# A minibinder on the strands and loops of 5-hydroxyisourate hydrolase

The binder covered a patch of β-strands and neighbouring loops on 5-hydroxyisourate hydrolase from Saccharomycetales, where exposed leucines and prolines lay among polar and charged side chains. The starting design, 87 residues long, met this surface with its third and fourth helices and its C-terminus. All structures and binding effects here were computed, and none was measured.

Target sequence: MVDPITCHILDTTLGKPASNVIVQLYHVSDTSETAKIQQFAISRTDNDGRIKNWTFDQNNADNEKYGIQGNQWVKLVPGVYKIKFLTGKYFINQNNNRTFFPYVEIIFQVDDPDEHYHIPLLLSNHSYTTYRGS

Starting binder: SDEERREAMEQAVKVAEEMLEQAKRNGSDPELIRRIKRLLYKARKALKNGEYSRDILYRLFTAIVTIKRGNPSINIDISPLFRLIMR

Backbone model:
Amino acid sequence: MVDPITCHILDTTLGKPASNVIVQLYHVSDTSETAKIQQFAISRTDNDGRIKNWTFDQNNADNEKYGIQGNQWVKLVPGVYKIKFLTGKYFINQNNNRTFFPYVEIIFQVDDPDEHYHIPLLLSNHSYTTYRGS
Amino acid sequence: SDEERREAMEQAVKVAEEMLEQAKRNGSDPELIRRIKRLLYKARKALKNGEYSRDILYRLFTAIVTIKRGNPSINIDISPLFRLIMR
């Protein structure tokens, strides 16, 4: 069973999936400079560089607003979201390398709750690229 | 699935063919043209032999992305391939 938001990371320096990357999801209240940004989910990429399911903070009072019941994402709520990839830790673990991108954040809009939203990331020491995957 | 990976490999061949055509048309450095020819050869061989593992696809796609980034005169929409590989 796949959650309504997923991601996939390919390390384009190595030509390999980026595994064990910590990734966080946030709800963004609006697109203004004063938007409230609140983390509601976290996971770690698998051996193929993918996250298909998330872990949710059971103590988050806003879980029902985000369509989360217990540890299940039961519906996708339209709104603005942010996905944050902890790329700095990944590069340090890979080669003990300094990184230009200590993390990468992508803000995206969910309009149709019945669609699946897939956020792919091409990642190297010198660039990153995303595209709307779904 | 094997069918999805085969489709991705077919798209990789098409992208490499267009890259080569543009590089020749642009009068690109012979070393770049040889690099693209080798990429195309590898993609075609993989498709012919039914070798479309994720590992092969990721490496071919990375080569395509790397060549495109280093050679701005090559103007190819890689979005269809991107979607197939990164799905």
């Amino acid at each position: 069973m796949v959650d309504p938001i997923t991601c996939h990371i390919l390390d384009t320096t190595l030509g390999k999936p980026a595994s064990n990357v910590i990734v966080q999801l946030y709800h963004v209240s609006d697109t203004s400079e004063t938007a409230k940004i609140q983390q509601f989910a976290i996971s770690r990429t698998d051996n193929d560089g993918r996250i298909k399911n998330w872990t949710f903070d059971q103590n988050n009072a806003d879980n029902e607003k985000y369509g989360i019941q217990g540890n299940q994402w039961v519906k996708l709520v339209p709104g603005v979201y942010k996905i944050k990839f902890l790329t700095g830790k990944y590069f340090i673990n890979q080669n003990n390398n300094r990184t230009f991108f200590p993390y990468v954040e992508i803000i995206f809009q969910v309009d149709d709750p019945d669609e699946h939203y897939h956020i792919p990331l091409l990642l190297s020491n010198h660039s990153y690229t995303t595209y709307r995957g779904s | 699935s094997d069918e999805e990976r085969r489709e991705a490999m077919e798209q990789a061949v098409k992208v490499a063919e267009e890259m080569l055509e543009q590089a020749k048309r642009n009068g690109s450095d012979p070393e770049l043209i040889r690099r693209i020819k080798r990429l195309l050869y590898k993609a075609r061989k993989a498709l012919k032999n039914g070798e479309y593992s994720r590992d092969i696809l990721y490496r071919l796609f990375t080569a395509i992305v790397t060549i495109k980034r280093g050679n701005p005169s090559i103007n190819i929409d890689i979005s269809p391939l991107f979607r197939l590989i990164m799905r």

Every replacement was in the binder, and each mutant was made from, and compared with, the best design so far.

## The aromatic contacts and their neighbours

Once Y58K and V65M were made in helix 3, the predicted interaction was severely undermined. Y58 had rested on target H8, L10, P17 and D48, hydrogen bonding to H8 and D48, while V65 had touched target L122. The mutant could not be placed reliably. Losing the tyrosine's broad ring was a plausible cause, but neither replacement was tested alone.

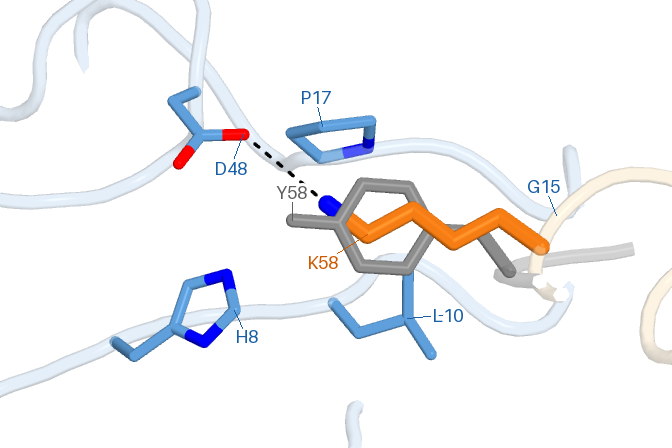
Y58K beside target H8, L10, P17 and D48, with the old side chain gray, the new one orange and target residues blue. Dashes in these pictures mark polar contacts in a single prediction; the description keeps to bonds found in a majority of the models.

In the T66A mutant, also in helix 3, the modelled interaction was weakened. Threonine had only grazed target T12, and alanine made no lasting contact. Binder Y58 also stopped packing against target D48, so T66 may have helped seat the helix.

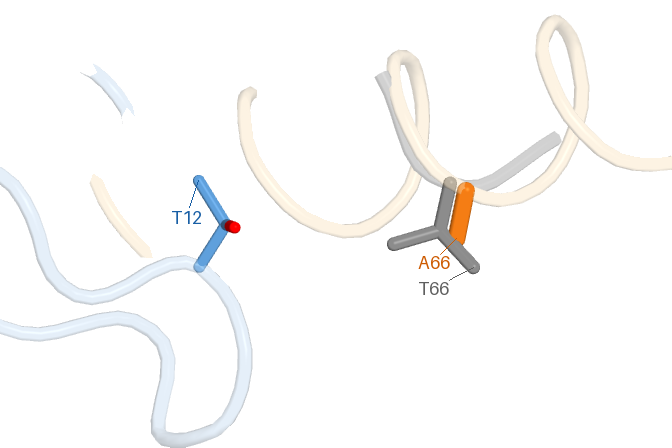
T66A near target T12.

Relative to the best design so far, T62N was predicted to bind far worse. Binder T62, in helix 3, had lain against target T12 and G15, and with asparagine no dependable binding geometry emerged. A longer, more polar side chain may have been hard to accommodate so near the target's loop.

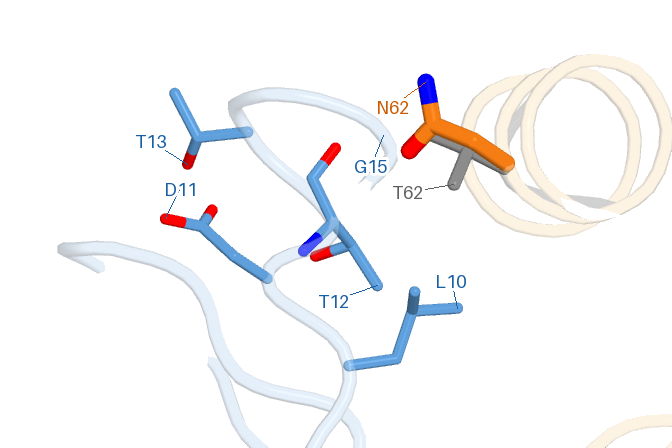
T62N with target L10, T12 and G15.

F82Y, in helix 4, weakened predicted binding. Phenylalanine had nestled against target P120, L122 and Y131, whereas the mutant's placement was uncertain. The added hydroxyl probably suited this largely nonpolar site poorly.

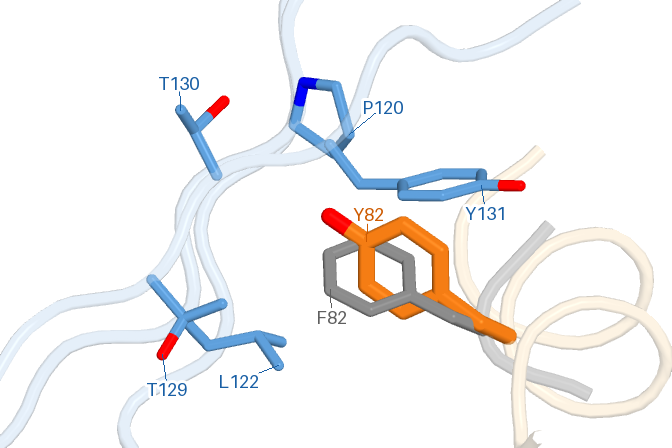
F82Y among target P120, L122 and Y131.

Upon F61Y, in helix 3, the complex was predicted to form far less readily. F61 had covered target L10 and L122, and the mutant had no reliable pose. Leucine side chains offer no hydrogen bonds, so burying a hydroxyl there was probably costly. The starting design remained the best design so far.

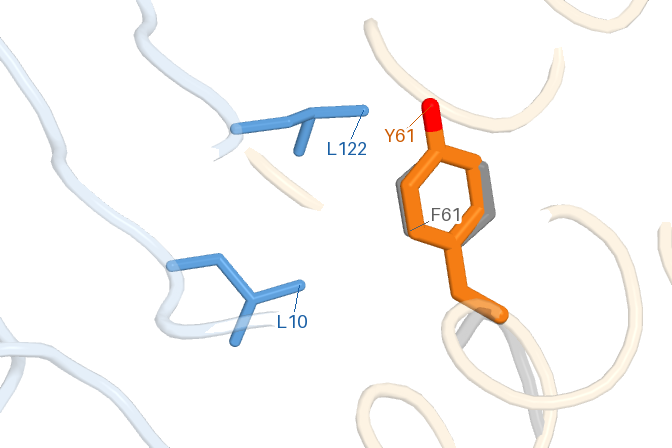
F61Y, laid onto the earlier design's pose, by target L10 and L122.

## The polar edges and the C-terminus

Once D55E in helix 3 and R83H in helix 4 were made, the computed interaction was strengthened, and both were kept. Neither acid at binder position 55 held a steady target contact. R83 had brushed target R132 and G133, while histidine settled against G133. Binder R54 also no longer sat near the like charge of target R50. Less crowding of positive charge may have helped, but the replacements' shares were unresolved.

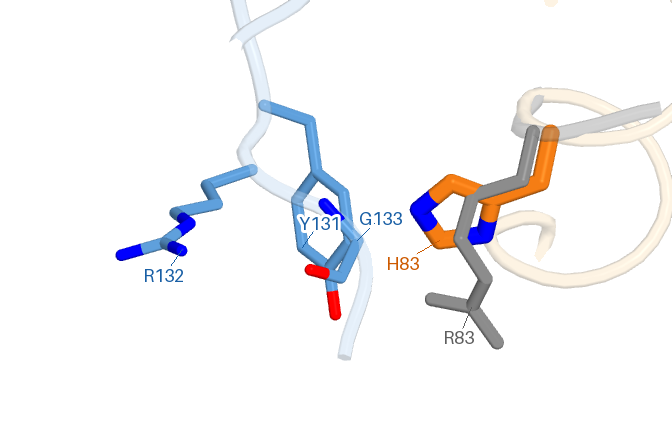
R83H near target Y131, R132 and G133.

In the mutant combining R54Q in helix 3 with I85Y and M86R in helix 4, the modelled interaction was greatly weakened. R54 had formed a salt bridge with target D48, and I85 had skimmed target H8 and R50. M86 had packed against target H8, L10, P120 and L122, its backbone hydrogen bonding to target H8 and H118. No trustworthy pose remained. A charge in the methionine's nonpolar site and the loss of the salt bridge were both plausible causes.

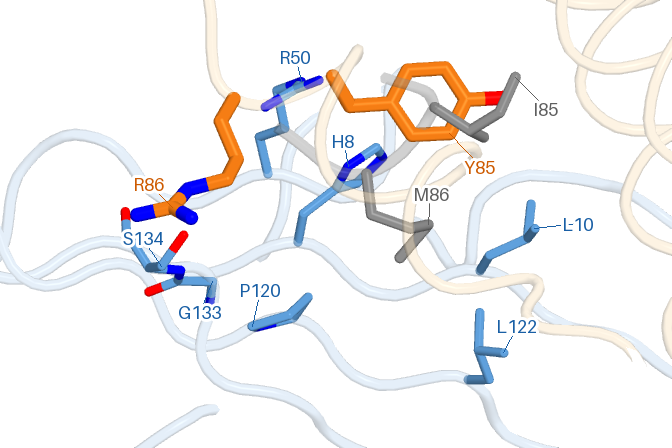
M86R and I85Y, laid onto the earlier design's pose, with target H8, L10, R50, P120 and L122.

Relative to the best design so far, R69Q in helix 3 was expected to bind about equally well. Arginine's hydrogen bond to target S127 gave way to one from glutamine to target T129, suggesting that these hydroxyls did not need a charged partner. The replacement was not adopted at this point.

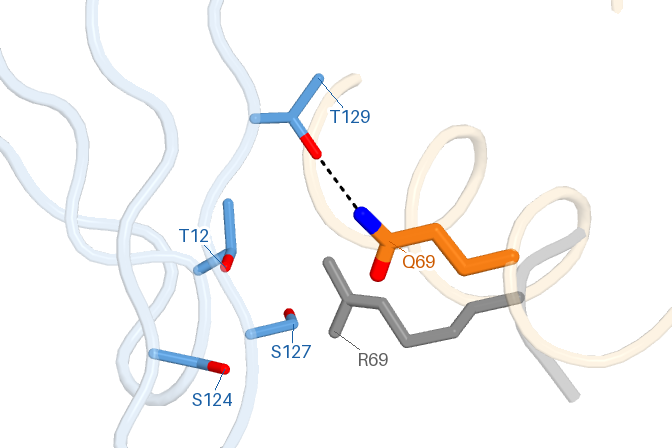
R69Q near target S127 and T129.

R87D, at the binder's C-terminus, strengthened predicted binding and was carried forward. The backbone hydrogen bond to target R50 survived, while aspartate also packed against target G133 and hydrogen bonded to S134, including its backbone. A short acid probably suited the nearby hydrogen-bond donors and positive charge better than arginine had.

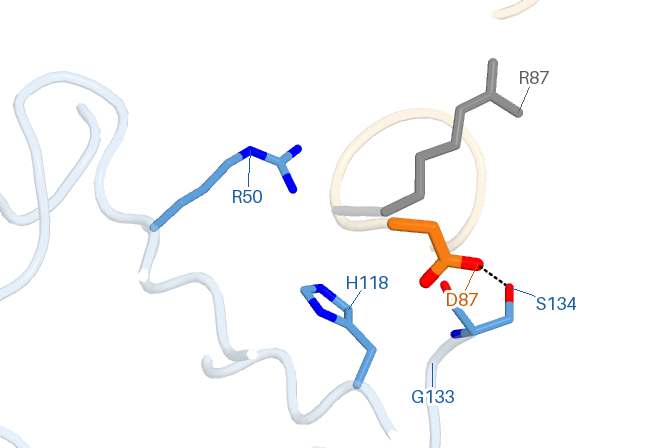
R87D with target R50, G133 and S134.

## Helix 3 along the target's T12 loop

Upon T62A, the complex was predicted to form more readily, and alanine was retained. It still touched target T12, although threonine's contact with target G15 disappeared, as did the packing of binder R54 against target D48. The contacts alone did not explain the gain. Alanine may have fitted the space more easily, and it favors helices.

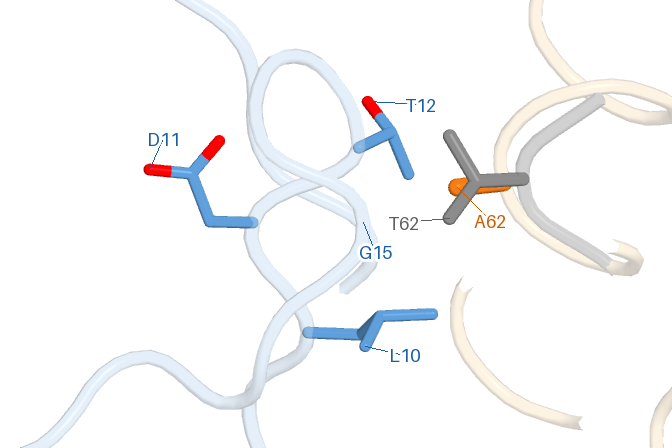
T62A beside target T12 and G15.

Once A62H and R69M were made, the predicted interaction was badly undermined. A62 had sat against target T12, and R69 had packed on target S127 and hydrogen bonded to S127 and T129. The mutant found no convincing pose. Histidine added bulk and methionine could not replace those bonds, so either may have been responsible.

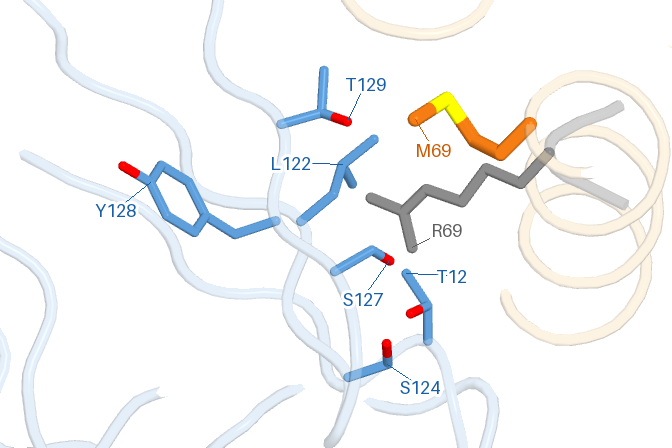
R69M near target T12, S127 and T129.

In the A62N mutant, the modelled interaction was much weaker. Asparagine touched target G15 as well as T12, so broader contact brought no benefit. Together with T62N and T62A, this suggested that the position preferred a small side chain to a polar amide.

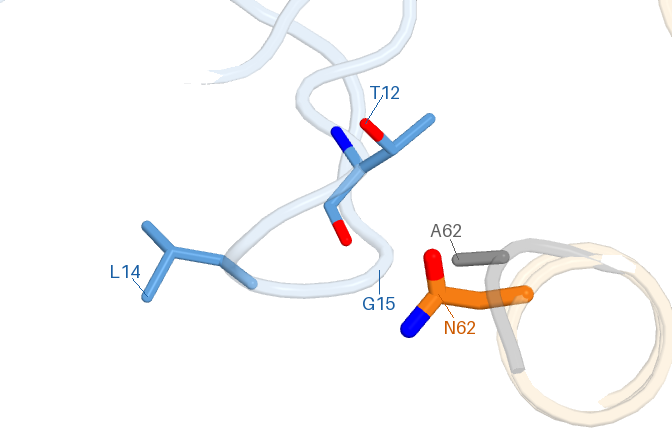
A62N against target T12, L14 and G15.

Relative to the best design so far, the mutant with N26A, R54K and R69Q was predicted to bind better, and all three were kept. Binder position 26, in helix 1, had no steady target contact before or after. K54 preserved the salt bridge to target D48, and Q69 hydrogen bonded to target S127 but lacked arginine's bond to T129.

Elsewhere, binder D87 and the backbone of F82 gained hydrogen bonds to target Y131, while Y58 lost its bond to target H8 and F82 left target P120. The binder may have shifted slightly, but no single replacement could be credited.

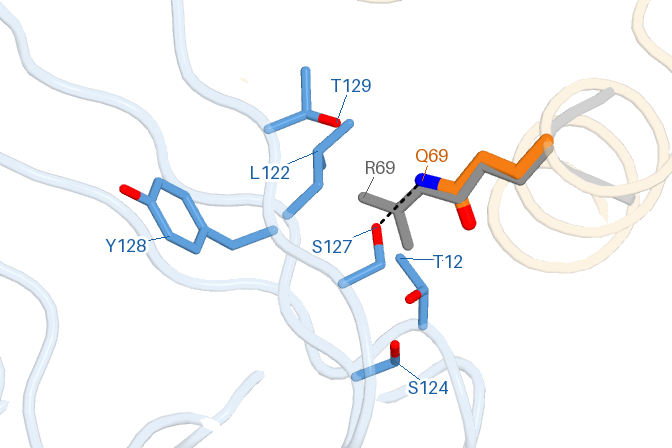
R69Q with target T12, S127 and T129.

## Helix 4 and the rim of helix 3

R59N in helix 3 and I85L in helix 4 together sharply weakened predicted binding. R59 had packed on target G15, near the like charge of K16, whereas asparagine only grazed target L14 and G15. Leucine, like isoleucine, skimmed target H8 and R50, and binder V65 gained contact with target T12. These modest changes did not account for so large a loss.

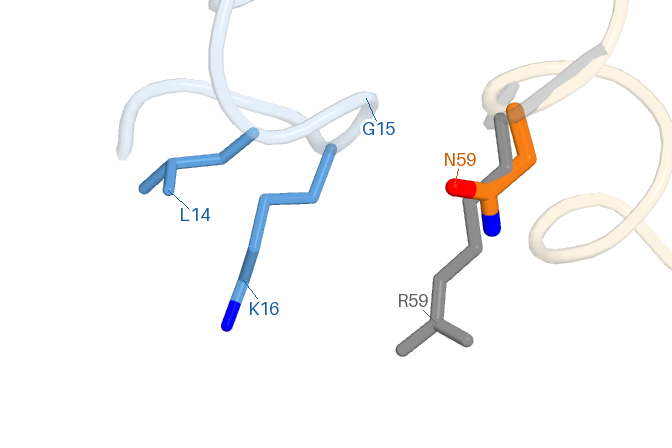
R59N beside target L14, G15 and K16.

Upon F82M, the complex was predicted to form more readily, and this became the best design so far. Methionine kept the packing against target L122 and Y131 and the backbone hydrogen bond to Y131. With the partners unchanged, a flexible nonpolar chain may simply have fitted better than either phenylalanine or the tyrosine tried earlier.

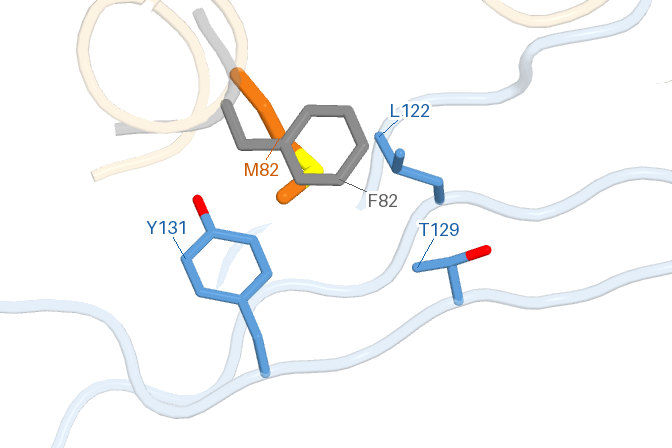
F82M with target L122, T129 and Y131.

Once H83R was made, the computed interaction was essentially preserved, and histidine stayed. Both residues packed on target Y131, and arginine added a hydrogen bond to the backbone of target R132 without evident benefit. This cautioned against crediting histidine alone for the earlier gain with D55E.

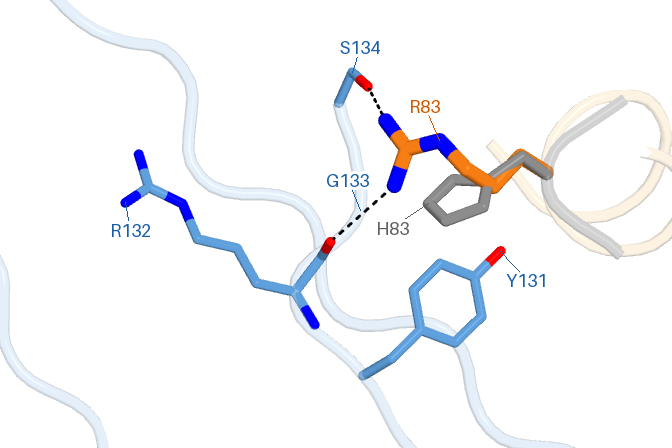
H83R near target Y131 and R132.

In the R59E mutant, the predicted interaction was likewise preserved, and arginine stayed. Glutamate removed the like-charge pairing with target K16 but only brushed G15. The effects may have cancelled, or both may have mattered little. Either way, losing arginine seemed insufficient to explain the result of R59N with I85L.

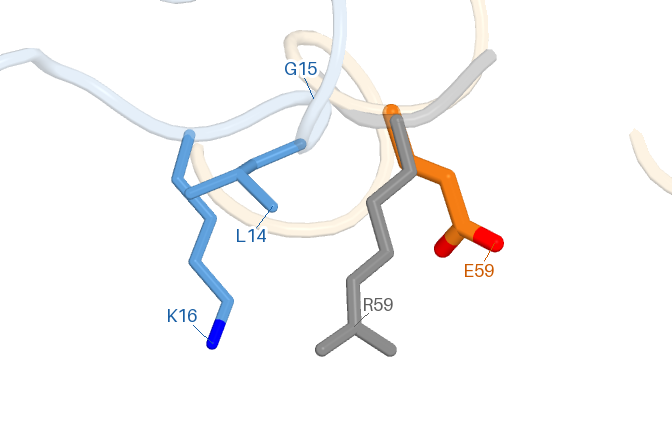
R59E by target L14, G15 and K16.

## The whole interface

The best design overall carried N26A, R54K, D55E, T62A, R69Q, F82M, R83H and R87D. It had a confidently modelled interface and was predicted to bind far better than the starting design.

Final binder: SDEERREAMEQAVKVAEEMLEQAKRAGSDPELIRRIKRLLYKARKALKNGEYSKEILYRLFAAIVTIKQGNPSINIDISPLMHLIMD

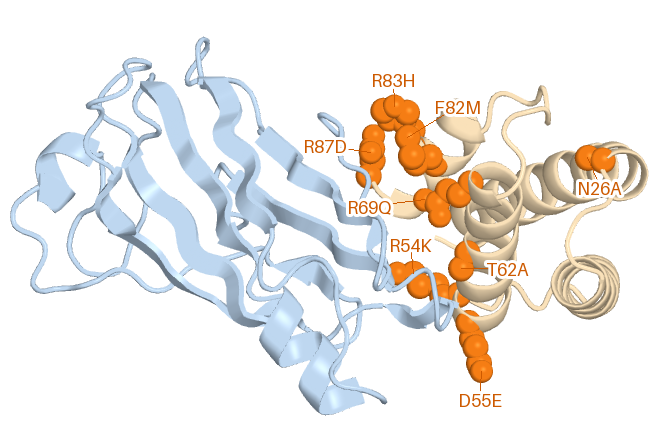
The final complex, with the target pale blue, the binder pale orange and side chains that differ from the start as orange spheres.

The predictions favored nonpolar cover for target L10, P120 and L122, supplied by binder F61, M82 and M86, with Y58 spanning target H8, L10, P17 and D48. Around that centre they favored alanine at binder position 62 against target T12, threonine at 66, and an acid at 87 near target R50, Y131 and S134. The best designs also kept a positive residue at binder position 54 for target D48 and a hydrogen-bonding one at 69 for target S127, although these requirements, like those for Y58 and M86, were never isolated.

Binder position 59 tolerated arginine or glutamate, and 83 histidine or arginine. The predictions argued against tyrosine at binder positions 61 and 82, asparagine at 62 and, less certainly, charged residues in place of Y58 or M86.